Side-chain swaps in a minibinder for a Thermoprotei biotin attachment protein

The target is a biotin attachment protein from Thermoprotei, possibly a single domain of it: MIREIVVPKDLWPRRGDWRGKIINIYVSEGDKVSSGDQLFEIEIEKAVLVIESEHNGVIKKILVKPGDDVRPGDPVMIIETSDD

The starting binder has this sequence: SSDLSVAIRILKVAVGNLKTRPKKEELGLPTDDYEGIKKFINPQLDYLAEEYPDNPLIKEIIKKFREQFKSESEEERKKLLDEIIEIYRKIEQQ

Co-folded model of the target and the binder:
């Protein structure tokens, strides 16, 4: 199944207009990933959010680069997930 | 229902950021990172209190975070962090 991996809303601080910045991307297009693998990092204030894969699959496309400003729901990657 | 997956993800991020602080302070980095980390974590604790009002482990870990944030001693903060990590491991095992 083809899915967008987005900036997660559930990890974002509630209330306010918080700004995030991509600071690291741990994977490349074509990489096979498992659930729990680290994909990218976002900085909000001084906190770092490490975003892990929720699925097994293959990274098809990376839509951002380090230094990019991001907000909840912004697409970051495209993954082809397995049914396993 | 009582799915804890979101709570575990939120708490993992919070614990991870508190764990990296001792290394930055050891290297002489500014302690203002702690104030920013608290600003990030506090709204998440409020969310967890609303979503899991009757979960005793969630209530306990929120209390410990709030105790740590009120502490004026780095020694006390490190002690409370160890307690937070212990409660987090119990939550993760649910």
């Amino acid at each position: 199944m083809i899915r967008e991996i987005v900036v997660p809303k559930d990890l974002w601080p509630r209330r306010g207009d918080w700004r995030g910045k991509i600071i690291n991307i741990y994977v490349s297009e074509g990489d096979k990933v498992s659930s729990g693998d680290q994909l990218f990092e976002i900085e909000i204030e001084k906190a770092v959010l490490v975003i892990e894969s929720e699925h097994n699959g293959v990274i098809k496309k990376i839509l951002v680069k380090p230094g990019d400003d991001v907000r909840p729901g912004d697409p970051v990657m495209i993954i082809e997930t397995s049914d396993d | 229902s009582s799915d804890l997956s979101v709570a575990i993800r939120i708490l993992k991020v919070a614990v991870g950021n508190l764990k990296t602080r001792p290394k930055k302070e050891e290297l002489g980095l500014p302690t203002d990172d702690y104030e920013g980390i608290k600003k990030f974590i506090n709204p998440q604790l409020d969310y967890l209190a609303e979503e899991y009002p009757d979960n005793p482990l969630i209530k306990e870990i929120i209390k410990k975070f709030r105790e740590q944030f009120k502490s004026e001693s780095e020694e006390e903060r490190k002690k409370l962090l160890d307690e937070i990590i212990e409660i987090y491991r119990k939550i993760e095992q649910q």

All structures and binding effects here are computed, and none is measured.

The first candidate puts lysine in place of the binder's Glu74, and predicted affinity is essentially unchanged. Neither side chain, out on helix 4, makes lasting contact with the target. The starting design remains the baseline.

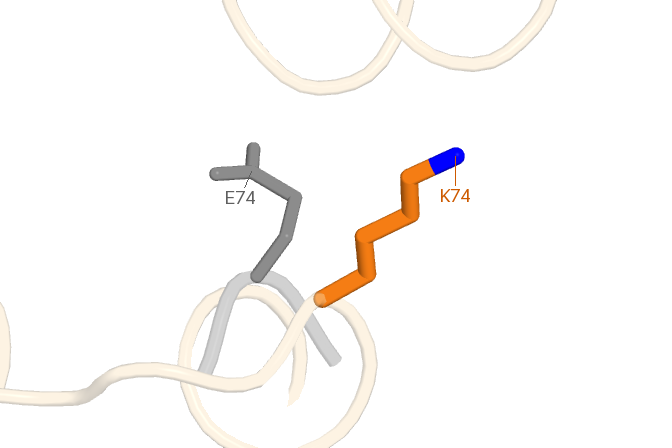
Lysine in place of Glu74, with the old side chain gray and the new one orange; target residues, blue in these close-ups, are too distant to appear. Throughout, dashed lines are the polar contacts of just the one model drawn; some don't hold up in repeat predictions, and the text doesn't count them.

Asparagine in place of the binder's Asp54 is computed to be about neutral. This loop position has no stable contact with the target, with or without its charge, and the swap is not kept.

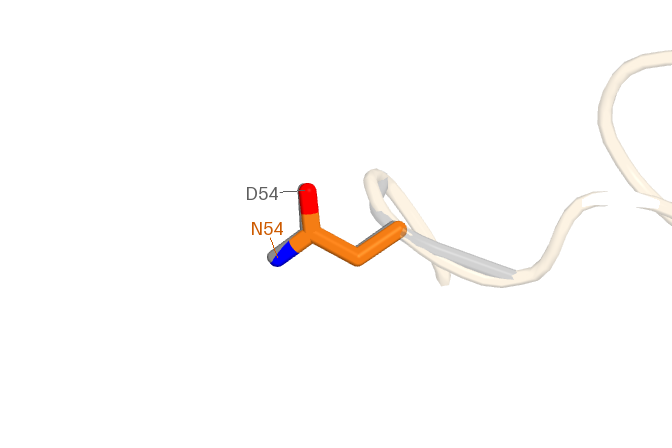
Asparagine in place of Asp54, with the old binder laid onto the new pose and no target residue in range.

Histidine in place of Val6, together with alanine in place of Pro43, is favored by the calculation. On helix 1, histidine keeps valine's contact with the target's Asp10 and adds a hydrogen bond to its backbone. On helix 2, alanine rests against target Pro13 as well as Trp18, which proline already touched. The binder's Ile37 also gains a backbone-to-backbone hydrogen bond with target Glu45, and its Phe40 reaches Trp18. Removing a proline may let the helix seat better, but this candidate cannot separate the two swaps. Both enter the baseline.

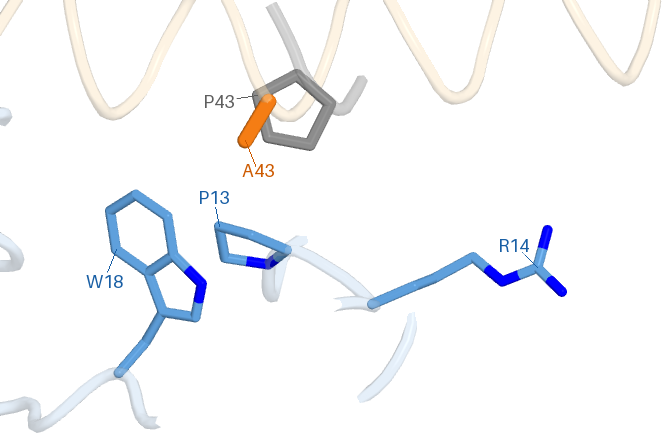
Alanine in place of Pro43, with target Pro13, Arg14 and Trp18.

With asparagine in place of Val13 and leucine in place of Ile37, predicted affinity falls sharply, and no reliable bound arrangement emerges. In the baseline, Val13 on helix 1 lies against target Leu49, and Ile37 on helix 2 against Lys46 and Ala47. A polar amide on a greasy patch could be costly, as could a reshaped side chain at 37. Both swaps are dropped.

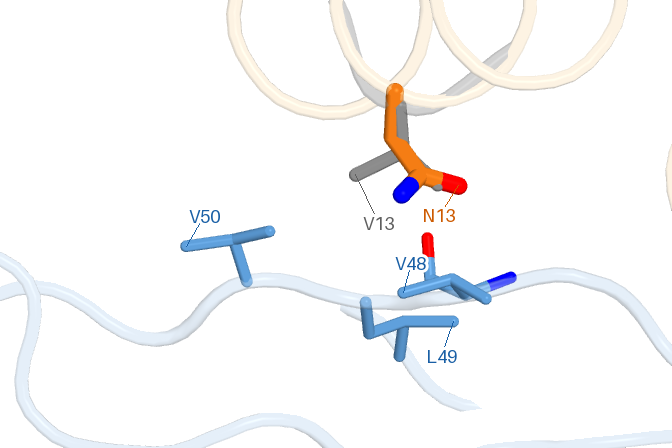
Asparagine in place of Val13, laid onto the earlier design's pose, with target Val48, Leu49 and Val50.

Tyrosine in place of the binder's Phe40 is expected to give a stronger binder. The helix 2 ring loses contact with target Trp18 but stays among Pro13, Ile44, Ala47 and Leu49, and the residue now hydrogen-bonds to the backbone of Leu11. The added hydroxyl probably finds a polar partner at the rim of a hydrophobic patch. Tyr40 joins the baseline.

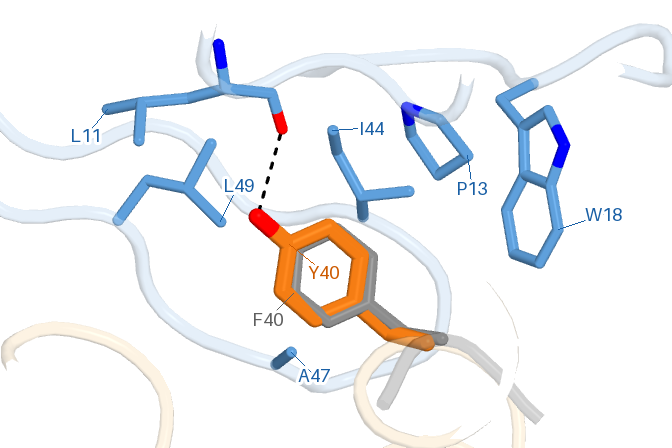
Tyrosine in place of Phe40, with target Leu11, Pro13, Trp18, Ile44, Ala47 and Leu49.

Serine in place of Asn17, on binder helix 1, is strongly disfavored by the calculation. It preserves the hydrogen bond to the backbone of target Val48 but gives up asparagine's close fit against Ala47 and Val48. The binder's Arg9 also leaves target Leu11. The hydrogen bond alone appears insufficient, and Asn17 stays.

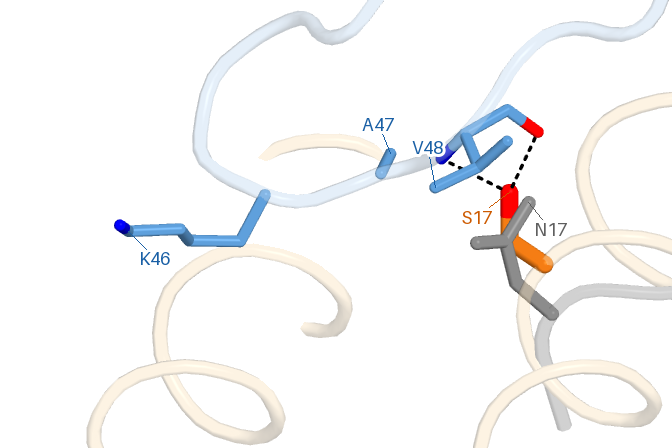
Serine in place of Asn17, with target Lys46, Ala47 and Val48.

Histidine in place of the binder's Lys39 is computed to be highly unfavorable, leaving the position of the binder uncertain. From helix 2, lysine lies along target Trp18 and Glu45 and forms a salt bridge with the latter. A shorter, mostly neutral histidine probably cannot do both jobs, so lysine is retained.

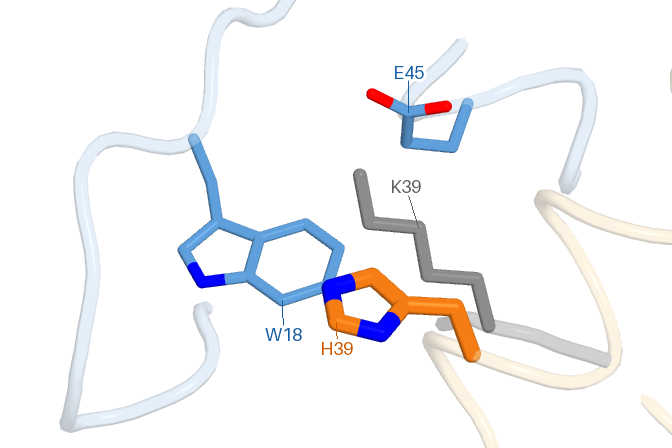
Histidine in place of Lys39, laid onto the earlier design's pose, with target Trp18 and Glu45.

Valine in place of the binder's His6 restores the starting residue, and predicted affinity rises. Valine still touches target Asp10, though without histidine's hydrogen bond, and the binder's Gln44 now bonds to the Asp10 backbone. Two contacts disappear, binder Arg9 with target Leu11 and the salt bridge from binder Glu51 to target Arg14, so the contacts do not fully explain the gain. The result suggests that Ala43 drove the earlier paired improvement, although Tyr40 has arrived since. The baseline now carries Val6, Tyr40 and Ala43.

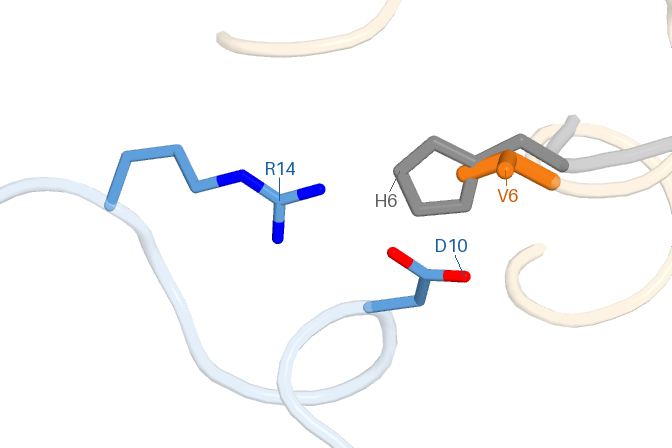
Valine in place of His6, with target Asp10 and Arg14.

A candidate with threonine in place of Ile10 and aspartate in place of Gly36 is expected to be a much weaker binder, and no trustworthy complex is found. Ile10 on helix 1 only grazes target Asp10 and Leu11, while Gly36 on helix 2 just brushes Glu45. Aspartate might crowd or repel that glutamate, and threonine removes hydrophobic bulk. The blame cannot be divided, and neither swap is kept.

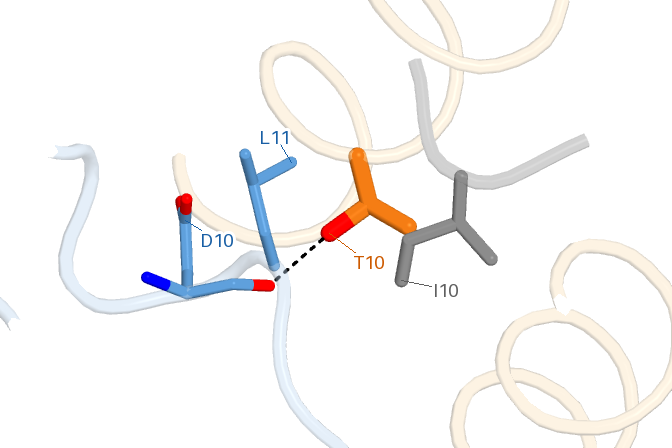
Threonine in place of Ile10, with target Asp10 and Leu11.

Lysine in place of the binder's Glu74, tried on the current baseline, makes no appreciable difference to the calculation. The position still has no persistent target partner, and glutamate stays.

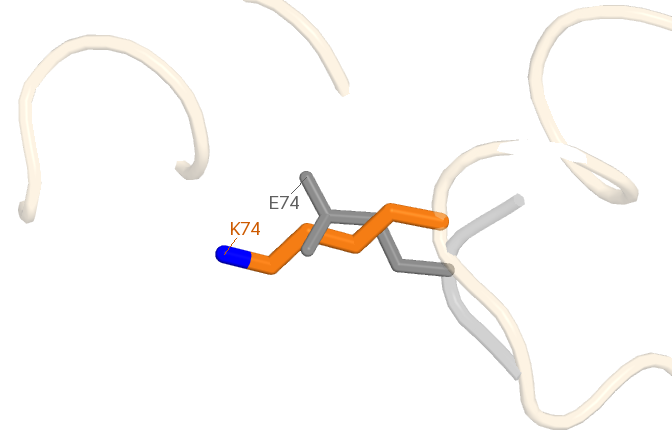
Lysine in place of Glu74, with no target residue near enough to draw.

For methionine in place of the binder's Asn17, predicted affinity falls steeply. The longer side chain touches target Leu49, abandoning Ala47, Val48 and the backbone hydrogen bond. Binder Ile37 also loses its hold on target Glu45, Lys46 and Ala47. New contacts, from binder Asp32 to Val48 and binder Tyr40 to Trp18, apparently do not compensate. Taken with serine, this suggests that the site needs both asparagine's size and its polarity. The baseline stands.

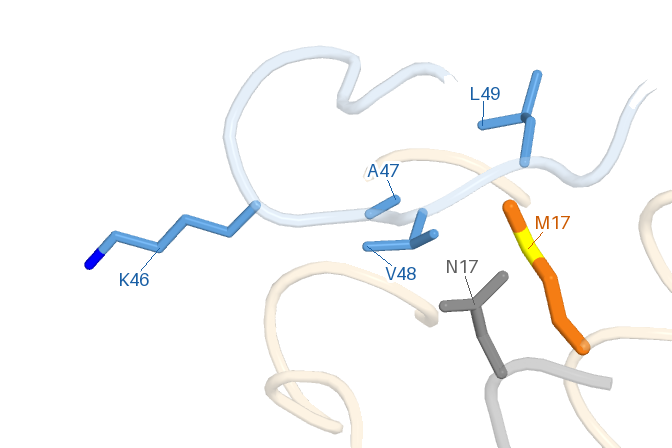
Methionine in place of Asn17, with target Lys46, Ala47, Val48 and Leu49.

The calculation disfavors leucine in place of the binder's Val13. Both side chains meet target Leu11 and Leu49. Binder Arg9 regains Leu11, while Gln44 loses its hydrogen bond to target Asp10. The extra bulk may nudge the helices out of place, and valine is kept.

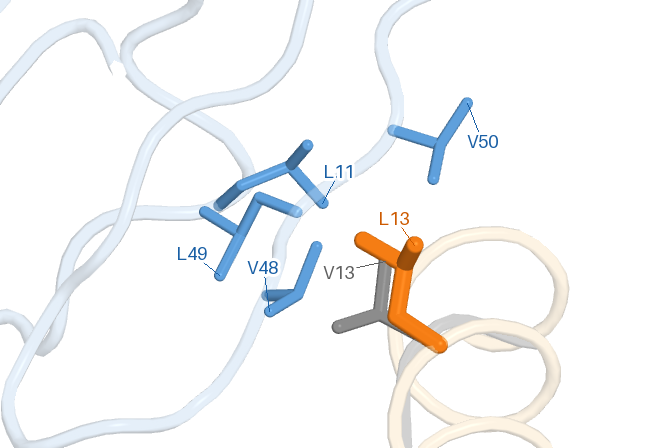
Leucine in place of Val13, with target Leu11, Val48, Leu49 and Val50.

Serine in place of Asp33, on binder helix 2, is computed to be unfavorable. Contact with target Lys46 persists, but the bond from binder Gln44 to target Asp10 is lost. A negative charge near that lysine plausibly helps even without a salt bridge, so Asp33 remains.

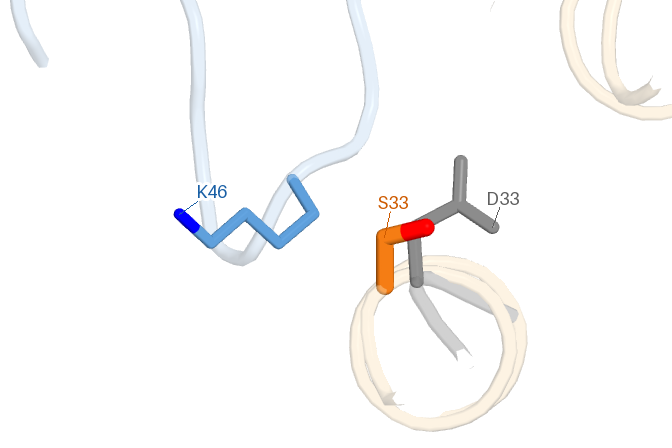
Serine in place of Asp33, with target Lys46.

Tyrosine in place of the binder's Glu50 is expected to yield a far weaker binder. Glutamate, on helix 2, forms a salt bridge with target Arg15, whereas tyrosine finds no lasting partner. The binder's Lys12 also loses its salt bridge to target Glu52, and Gln44 its bond to Asp10, though Arg9 touches Leu11 again. The charge pair may steady the interface as a whole, and the swap is set aside.

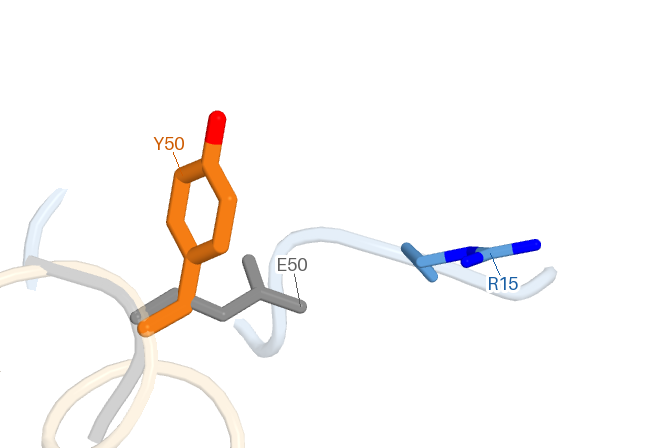
Tyrosine in place of Glu50, with target Arg15.

When leucine in place of the binder's Ile37 is tried alone, predicted affinity falls a long way. Leucine keeps target Ala47 but loses Lys46 and the backbone hydrogen bond with Glu45. Binder Tyr40 trades target Leu49 for Trp18, and Gln44 releases Asp10. Since leucine and isoleucine are isomers, shape is the likely cause. This swap could account for the earlier paired loss without any help from Asn13. Ile37 stays.

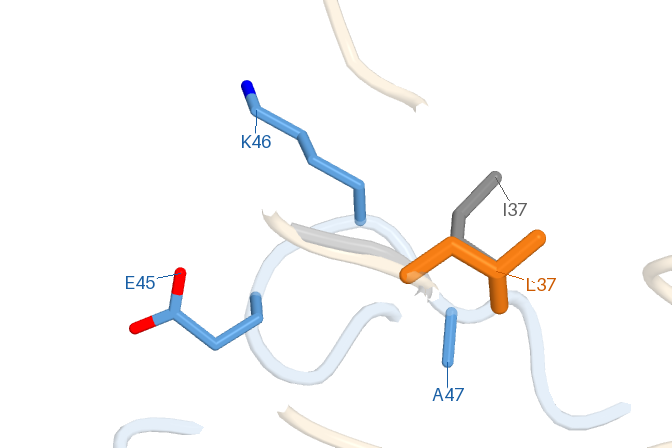
Leucine in place of Ile37, with target Glu45, Lys46 and Ala47.

Alanine in place of the binder's Ile10 is heavily disfavored by the calculation, which settles on no dependable complex. Isoleucine's slight contact with target Asp10 and Leu11 does not explain so large an effect. Its bulk may support the binder's own helices, which would also fit the threonine candidate. The baseline is unchanged.

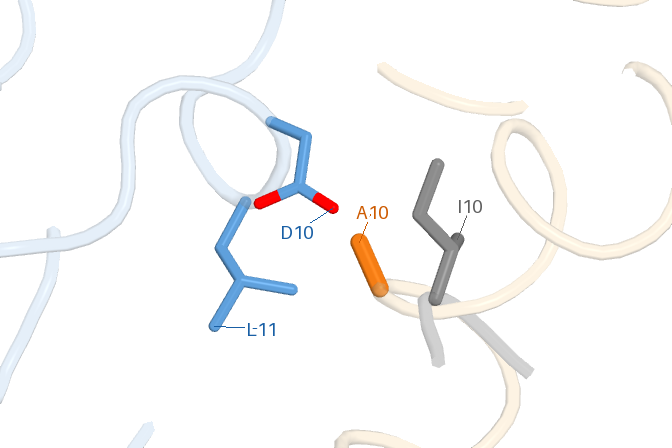
Alanine in place of Ile10, with target Asp10 and Leu11.

Threonine in place of Asn17, combined with serine in place of Ile37, is computed to be very unfavorable. Thr17 only skims target Val48 and Ser37 only skims Lys46 and Ala47. Both backbone hydrogen bonds are gone, while binder Tyr40 picks up target Trp18. The smaller side chains probably leave this stretch of the target poorly covered, though their separate effects are unknown. Neither is kept.

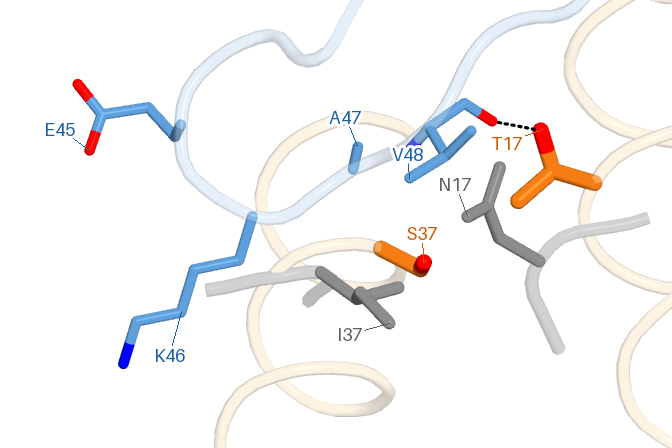
Threonine in place of Asn17 and serine in place of Ile37, with target Glu45, Lys46, Ala47 and Val48.

The best design overall differs from the start by tyrosine in place of Phe40 and alanine in place of Pro43. It is expected to be a much stronger binder, and its interface is modelled with confidence: SSDLSVAIRILKVAVGNLKTRPKKEELGLPTDDYEGIKKYINAQLDYLAEEYPDNPLIKEIIKKFREQFKSESEEERKKLLDEIIEIYRKIEQQ

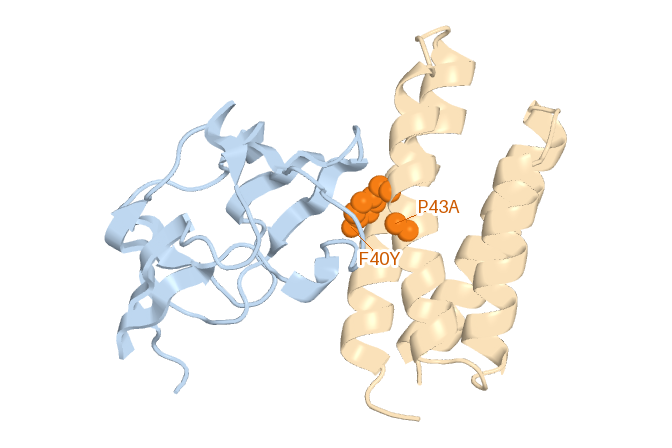
The whole final complex, with the target pale blue, the binder pale orange and the side chains that differ from the start as orange spheres.

Against this target, the predictions favor a closely fitted center built from binder helices 1 and 2. Tyr40 supplies a ring for target Pro13, Ile44, Ala47 and Leu49, plus a hydrogen bond to the Leu11 backbone. Compact side chains suit the surrounding positions: Val6 by target Asp10, Val13 on Leu11 and Leu49, and probably Ala43 on Pro13 and Trp18. Along target residues 45 to 48, the calculation prefers Asn17 and Ile37, each combining a snug fit with a backbone hydrogen bond. Binder Gln44 adds bonds to the backbone of target Asp10 and Leu11.

Around that center, the predictions favor complementary charges: binder Lys39 with target Glu45, Glu50 with Arg15, and Asp33 near Lys46. The salt bridges from binder Arg9 to target Asp10 and from Lys12 to Glu52 fit this pattern but were not tested directly. The calculation argues against removing the tested charges, enlarging Val13, shrinking Ile10, or changing the shape of Asn17 or Ile37. Swaps at binder positions 54 and 74, away from the interface, offer no predicted gain.